# Binding a strand edge and an N-terminal loop of an MBG domain-containing protein

The edge of a β-strand poses a particular chemical problem. Its backbone amides and carbonyls can already hydrogen-bond to water, so a binder must replace that water with well-aligned partners while fitting its side chains among the target's. The target here, an MBG domain-containing protein, presented such an edge alongside its N-terminal loop, with both polar and hydrophobic side chains to accommodate.

Target sequence: MINPATYNITAYQGATYDLNMTWAIGGTAVNLTGYTAAMQVKENASSTASVLSLTNGSGITLGGTAGTIAISVSAITMGSATPGNYVYDLELNSGGQVTRLIQGGFAIQAEVTK

Starting minibinder, 63 residues: SIKLEDVELLGDVDRYSVTVDENNDEISMTFLKELKIGETVVAIVRYLDGDELKEYTLKLTRN

The two are predicted to dock like this:
Amino acid sequence: MINPATYNITAYQGATYDLNMTWAIGGTAVNLTGYTAAMQVKENASSTASVLSLTNGSGITLGGTAGTIAISVSAITMGSATPGNYVYDLELNSGGQVTRLIQGGFAIQAEVTK
Amino acid sequence: SIKLEDVELLGDVDRYSVTVDENNDEISMTFLKELKIGETVVAIVRYLDGDELKEYTLKLTRN
């Protein structure tokens, strides 16, 4: 079993954050057709409230047979987030089978200009 | 059982760490540096699952 990769993110309040991923097994891109995806950014894993909550169709775009996952947090959405040091993970779901691809720290740095 | 055979990193990454827990058949990877805008990394993990060689690939691109 491959555990989620740890990748620490630094984002800036009021700025767009984009990260693109491609997932492959045995040299072949995973077919993401029919998958759902979710990414939550929280103070800690046990928190009930999220500072950012992304899903496929709202901040996450899945590329079907290309095996791509595009994450985009708009400048407006990032601008509404409280600065701080958070944790996140990204989960993909296929028929109830959950795969976590990446996880780590998610730091949101305060903006000076509004 | 799982045995790590190789880790290959391609692109703009100079540090990584890989941990294997053979008791629980788990492999964990950490990217030690955050990508700058325009940078890409491809991490390829090759491992034996019993006698079967398997390959797991994750590509990250920072935009």

Every structure and every effect on binding described here was computed, and none was measured.

In the starting model, the binder's third strand ran along target residues Met1 to Tyr7, while its fifth strand and C-terminus followed target Tyr17 to Gly26. A binder loop carrying Glu34 and Leu35 reached target Tyr7, Ile9 and Thr10. Each mutant was built on and compared with the parent, meaning the best design up to that point.

## 1. Leu60 to Trp

Changing Leu60 to Trp, in the binder's fifth strand, had a negative predicted effect. The leucine had rested against target Tyr7 and Met21. The indole kept both and reached target Leu19, but binder Arg62 lost its hydrogen bond to the backbone of target Asp18. The larger ring may have disturbed the local fit despite its added contact.

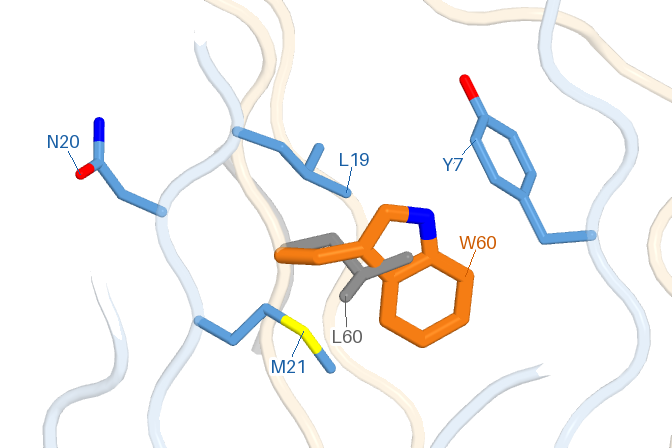
Leu60 to Trp, with the old side chain in gray, the new one in orange, and target Tyr7, Leu19, Asn20 and Met21 in blue. Only one of the repeated predictions is pictured each time, with dashes for its possible hydrogen bonds; only those that persist from model to model count as bonds in the text.

## 2. Ile2 to Thr, Glu26 to Gln and Lys59 to Leu

Together, the binder edits Ile2 to Thr, Glu26 to Gln and Lys59 to Leu were predicted to be neutral. In the loops, Thr2 gained a hydrogen bond to the backbone of target Met1, while Gln26 largely let go of target Asn3. Leu59 kept the backbone pairing with target Thr22 but lost the lysine's packing there. These small changes may have cancelled, and none was kept.

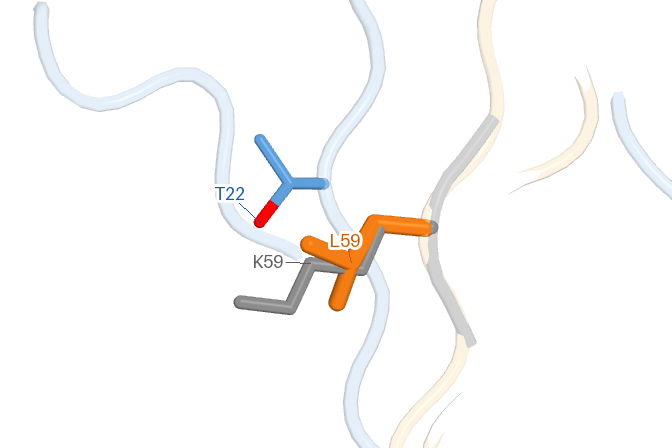
Lys59 to Leu beside target Thr22.

## 3. Phe31 to Val

The predicted effect of Phe31 to Val, in the third strand, was neutral. Valine gave up the ring's contact with target Ala5, yet still lay against target Tyr7 and paired with the backbone of Thr6. A smaller hydrophobic side chain apparently sufficed.

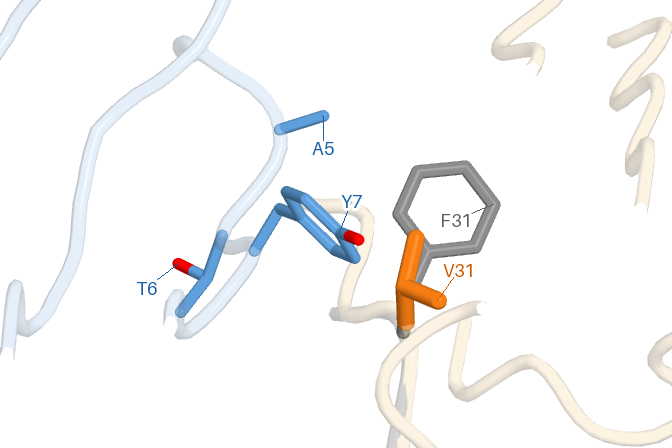
Phe31 to Val with target Ala5, Thr6 and Tyr7.

## 4. Leu58 to Lys

Leu58 to Lys, in the fifth strand, had a strongly negative predicted effect. The leucine had only grazed target Ala5, Thr22, Leu101 and Ile102, but the mutant could not be placed reliably on the target. A charge in these mostly nonpolar surroundings could be costly, though there was no dependable structure to check that against.

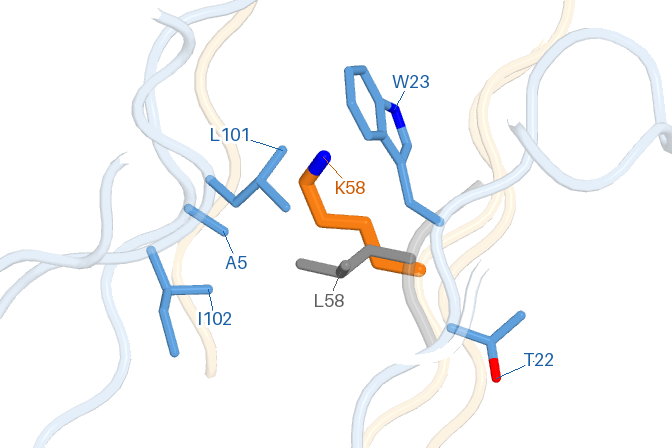
Leu58 to Lys with target Ala5, Thr22, Trp23, Leu101 and Ile102.

## 5. Leu58 to Val

For Leu58 to Val, the prediction was also strongly negative. The shorter side chain retained only a glancing contact with target Thr22, and binder Arg62 lost its hydrogen bond to target Asp18. These modest changes did not explain so large a penalty.

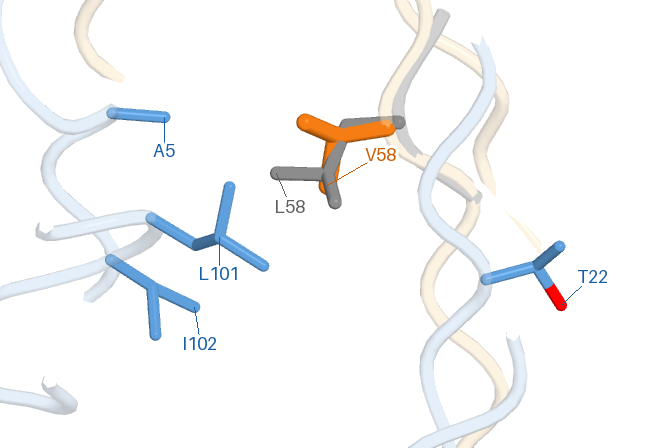
Leu58 to Val with target Ala5, Thr22, Leu101 and Ile102.

## 6. Arg62 to Lys

At the end of the fifth strand, Arg62 to Lys left predicted binding essentially unchanged. Lysine, likewise long and positively charged, reproduced both the packing against target Tyr17 and the hydrogen bond to the backbone of target Asp18. Binder Asn63 lost its own pairing with Asp18 at no evident cost.

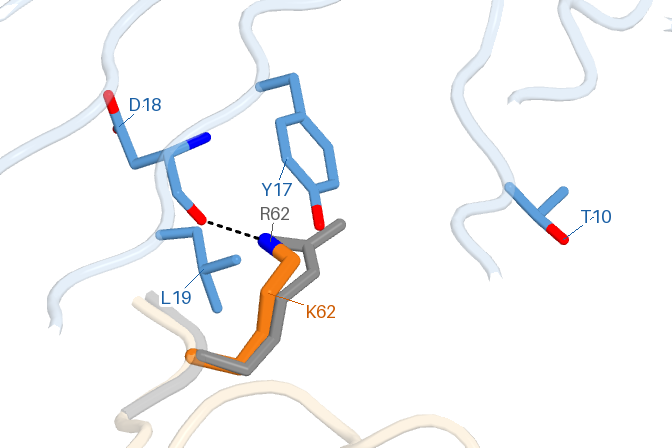
Arg62 to Lys with target Thr10, Tyr17, Asp18 and Leu19.

## 7. Lys33 to Arg

The loop edit Lys33 to Arg came out neutral in the prediction. Both side chains merely brushed target Tyr7. Hydrogen bonds from binder Glu34 to the side chain of target Thr10, and from binder Arg62 and Asn63 to target Asp18, disappeared, which suggested that they contributed little.

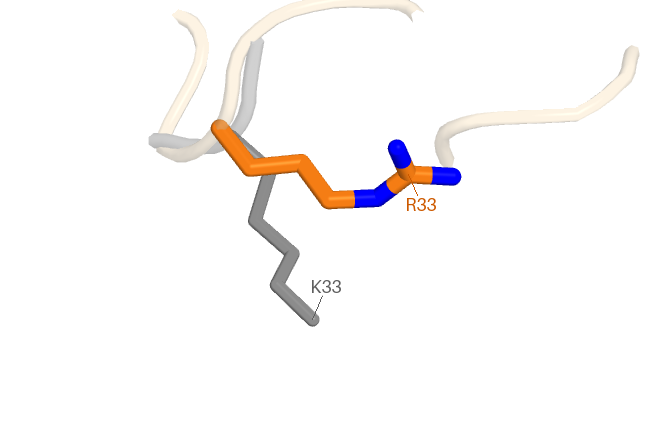
Lys33 to Arg, with no target residue near enough to be drawn.

## 8. Lys59 to Tyr

A large negative predicted effect followed from Lys59 to Tyr. Like lysine, tyrosine paired with the backbone of target Thr22 and packed against that residue. Binder Arg62 and Asn63 lost their bonds to target Asp18, but the same losses had been tolerated in the preceding mutant. An aromatic ring may suit this position poorly, although the contacts did not show why.

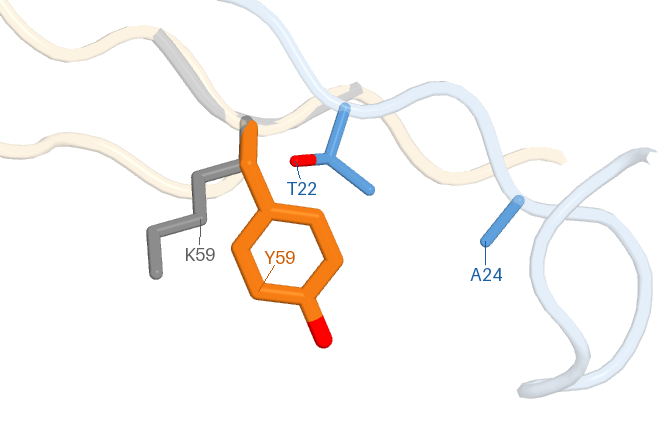
Lys59 to Tyr with target Thr22 and Ala24.

## 9. Met29 to Ser

In the third strand, Met29 to Ser was strongly negative for predicted binding. Methionine had paired through its backbone with target Thr6, whereas serine held no lasting contact. The binder shifted, and its Asp25 and Ile27 lost their backbone bonds to target Met1. Since serine has the same backbone groups, the larger nonpolar side chain had probably helped hold the strand in position.

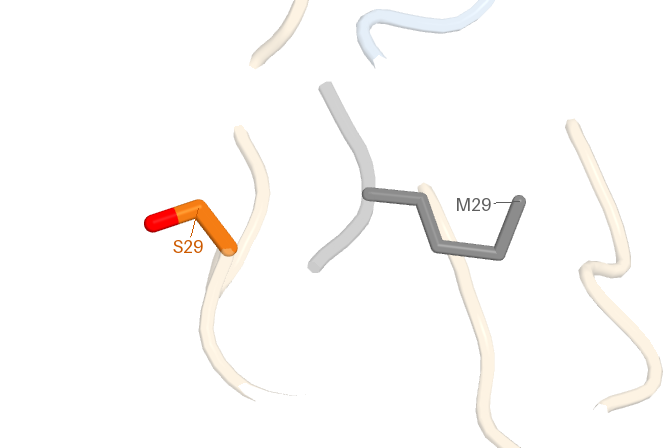
Met29 to Ser, with the old binder overlaid on the new pose and no target residue close enough to draw.

## 10. Leu58 to Ser

Leu58 to Ser had a neutral predicted effect. Serine made only light contact with target Met21 and Thr22, while binder Leu60 gained packing against target Ile102. That may have compensated for the missing leucine, but neither size nor hydrophobicity alone explained why serine was tolerated where valine was not.

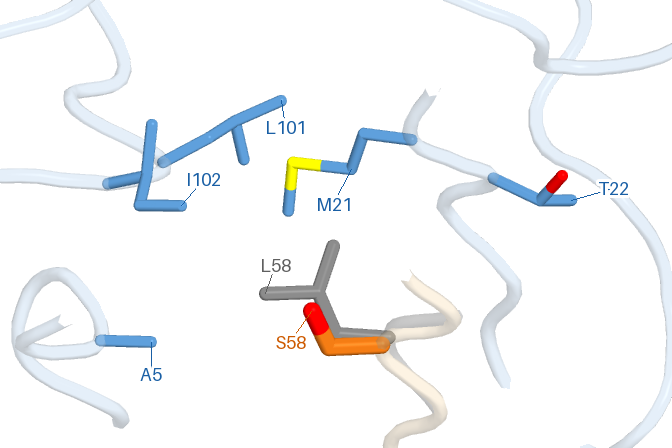
Leu58 to Ser with target Ala5, Met21, Thr22, Leu101 and Ile102.

## 11. Ser28 to Gln, Phe31 to Gln and Lys59 to His

Combining Ser28 to Gln, Phe31 to Gln and Lys59 to His gave a strongly negative prediction. Gln28 preserved the hydrogen bond to target Asn3, and His59 the contacts with target Thr22. Gln31, however, lost the packing against target Ala5 and Tyr7 and the backbone pairing with Thr6. A polar residue at position 31 was thus a plausible cause, though the edit was not tested alone.

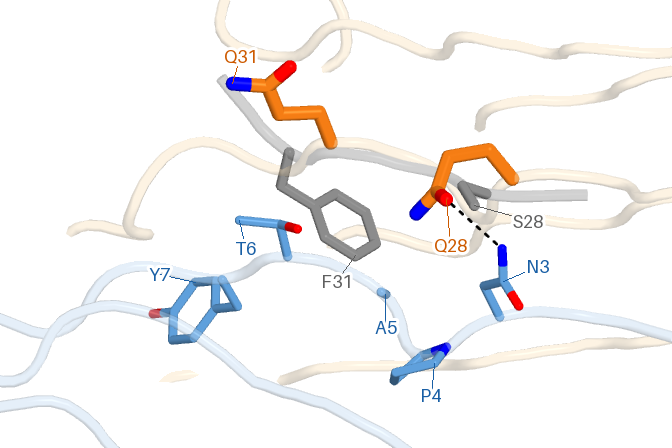
Phe31 to Gln and Ser28 to Gln along target Asn3, Pro4, Ala5, Thr6 and Tyr7.

## 12. Glu26 to Pro

The predicted effect of Glu26 to Pro, in the loop entering the third strand, was positive. Glutamate had leaned on target Asn3, whereas proline made a backbone hydrogen bond with target Met1 and packed against target Ile2, taking over contacts from binder Asp25 and Ile27. Binder Val45 also reached that isoleucine, and binder Tyr56 and Leu58 gained contacts with target Trp23. Proline's restricted backbone may have favored this arrangement. The mutant became the parent.

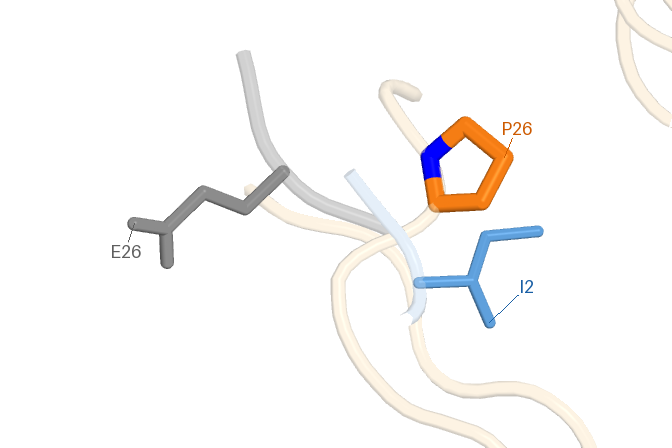
Glu26 to Pro near target Ile2, with the old binder overlaid on the new pose.

## 13. Glu34 to Tyr

On this parent, Glu34 to Tyr produced a large negative predicted effect. The glutamate had lain against target Ile9 and Thr10 and hydrogen-bonded to both the backbone and side chain of Thr10. With tyrosine, no trustworthy binding mode emerged. A bulky phenol presumably could not reproduce the carboxylate's fit.

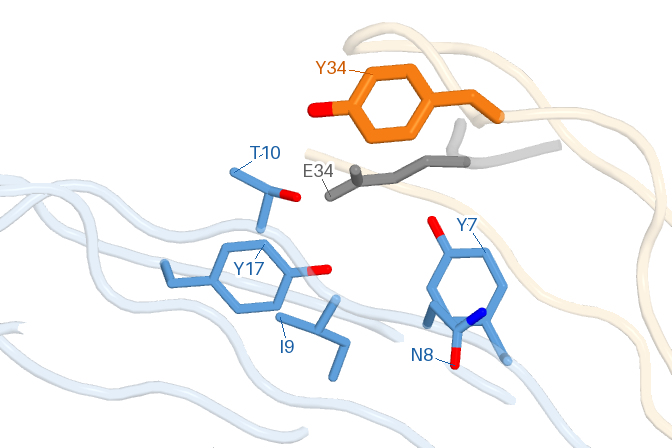
Glu34 to Tyr with target Tyr7, Asn8, Ile9, Thr10 and Tyr17.

## 14. Lys59 to Ile

Lys59 to Ile had a positive effect on predicted binding. Isoleucine kept both the backbone pairing and the packing with target Thr22. Elsewhere, binder Ile27 gained a backbone bond to target Asn3, while some packing against target Ile2 and Ala5 was lost. β-Branched residues favor extended backbones, and that branching may have distinguished isoleucine from the leucine, tyrosine and histidine tried here. Ile59 joined Pro26 in the parent.

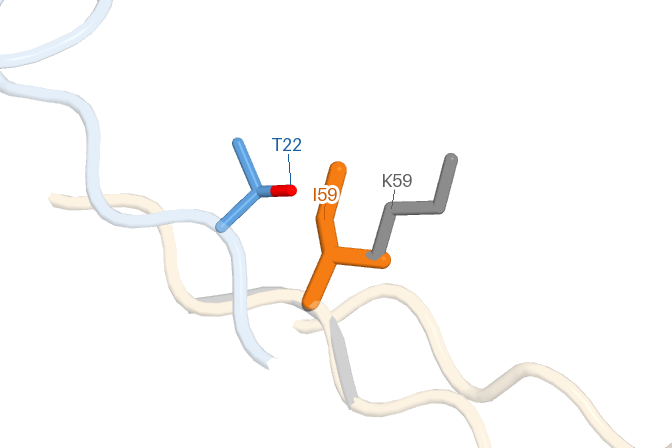
Lys59 to Ile beside target Thr22.

## 15. Leu35 to Arg, Leu60 to Phe and Arg62 to Lys

With Leu35 to Arg, Leu60 to Phe and Arg62 to Lys, the predicted effect was strongly negative. Both leucines had covered target Tyr7, Leu60 had also met target Met21 and Ile102, and Arg62 had rested on target Tyr17. The mutant's placement was too uncertain to assign contacts. Because Lys62 alone had been neutral earlier, suspicion fell on the charge at position 35, the ring at 60, or both.

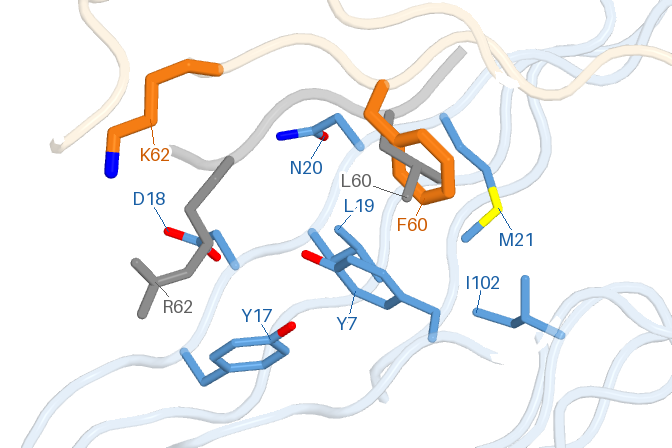
Leu60 to Phe and Arg62 to Lys with target Tyr7, Tyr17 through Met21, and Ile102.

## 16. Arg46 to Lys, Lys54 to Glu and Arg62 to Lys

The mutant carrying Arg46 to Lys, Lys54 to Glu and Arg62 to Lys was predicted to be neutral. Positions 46 and 54, in the fourth and fifth strands, had no persistent target contact before or after. Lys62 stayed against target Tyr17 and added a hydrogen bond to the backbone of target Asp18, without evident benefit. The parent was retained.

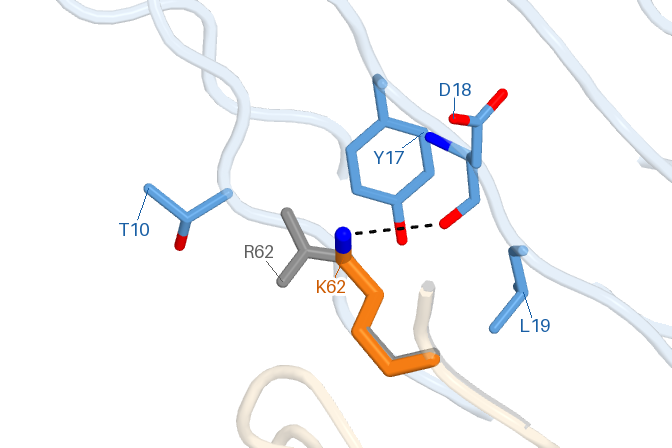
Arg62 to Lys among target Thr10, Tyr17, Asp18 and Leu19.

## 17. Pro26 to Glu, Met29 to Ile and Leu35 to Val

Pro26 to Glu, Met29 to Ile and Leu35 to Val together had a positive predicted effect. The restored Glu26 leaned on target Asn3 where proline had touched Met1, and binder Asp25 and Ile27 regained their backbone bonds to target Met1. Ile29 kept methionine's contacts with target Ala5 and Thr6, and Val35 kept leucine's with target Tyr7. Isoleucine may have steadied the third strand, but no single edit could be credited. All three were carried forward.

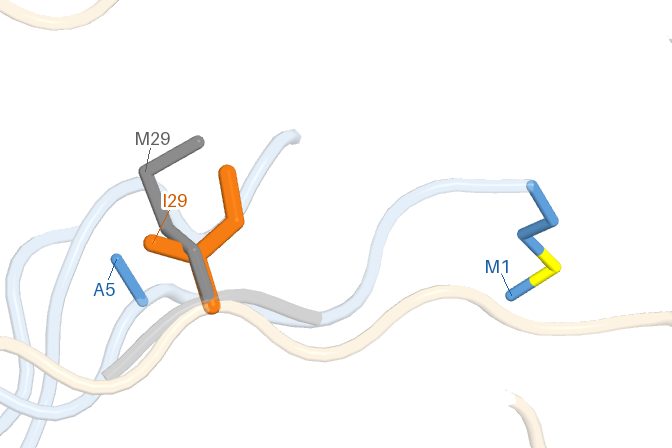
Met29 to Ile with target Met1 and Ala5.

## 18. Thr57 to Ile

For Thr57 to Ile, in the fifth strand, the predicted effect was large and negative. Threonine had paired with and packed against target Ala24. In a different pose, isoleucine paired with target Asn20 and Thr22 and sat among target Tyr7, Leu19 and Met21, roughly where binder Leu60 had been. The added hydrophobicity may have drawn the strand into another register.

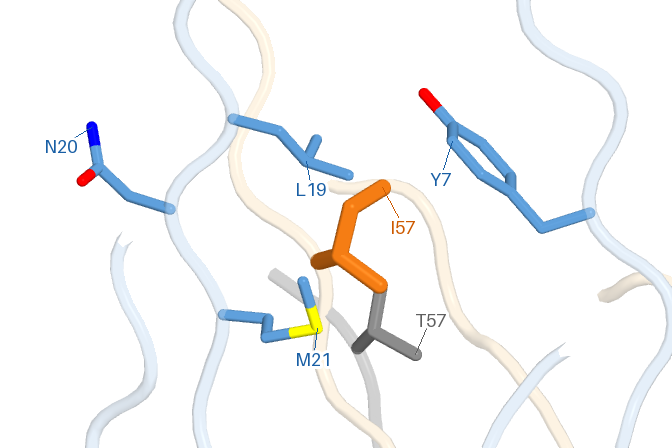
Thr57 to Ile with target Tyr7, Leu19, Asn20 and Met21, the old binder overlaid on the new pose.

## What the predictions favored

The best design was mutant 17, which ranked far above the start in predicted binding and had a confidently modelled interface. Its net edits were Met29 to Ile, Leu35 to Val and Lys59 to Ile.

Final sequence: SIKLEDVELLGDVDRYSVTVDENNDEISITFLKEVKIGETVVAIVRYLDGDELKEYTLILTRN

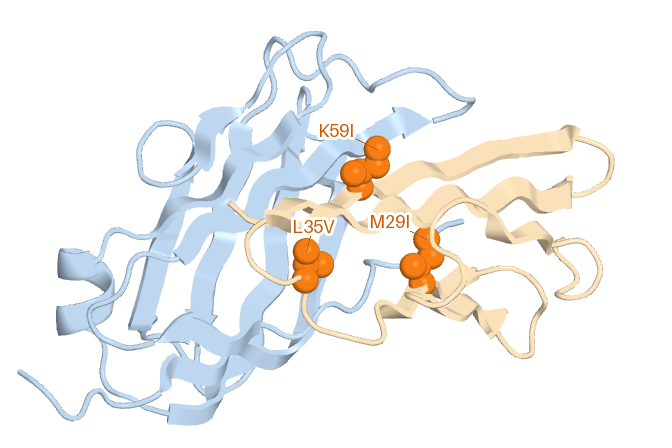
The final complex, with the target in pale blue, the binder in pale orange, and side chains that differ from the start as orange spheres.

The predictions favored a binder that paired its backbone with both target segments, using residues 25 to 31 along the N-terminal loop and 55 to 61 along the strand edge. Nonpolar side chains accompanied that pairing: binder Phe31, Val35 and Leu60 surrounded target Tyr7, while binder Tyr56 and Leu58 met target Trp23. Isoleucine was preferred at binder position 59, and Met or Ile served at 29, Phe or Val at 31, and Leu or Val at 35. The favored polar residues were Glu34 facing target Thr10, Thr57 opposite target Ala24, and Arg or Lys at 62 against target Tyr17.

The predictions argued against serine at binder position 29, tyrosine at 34 or 59, isoleucine at 57, tryptophan at 60, and lysine or valine at 58, although serine was tolerated there. Glutamine at 31, arginine at 35 and phenylalanine at 60 were suspect only from combined edits. Overall, side chains that kept the two strands in place appeared to matter more than added contacts.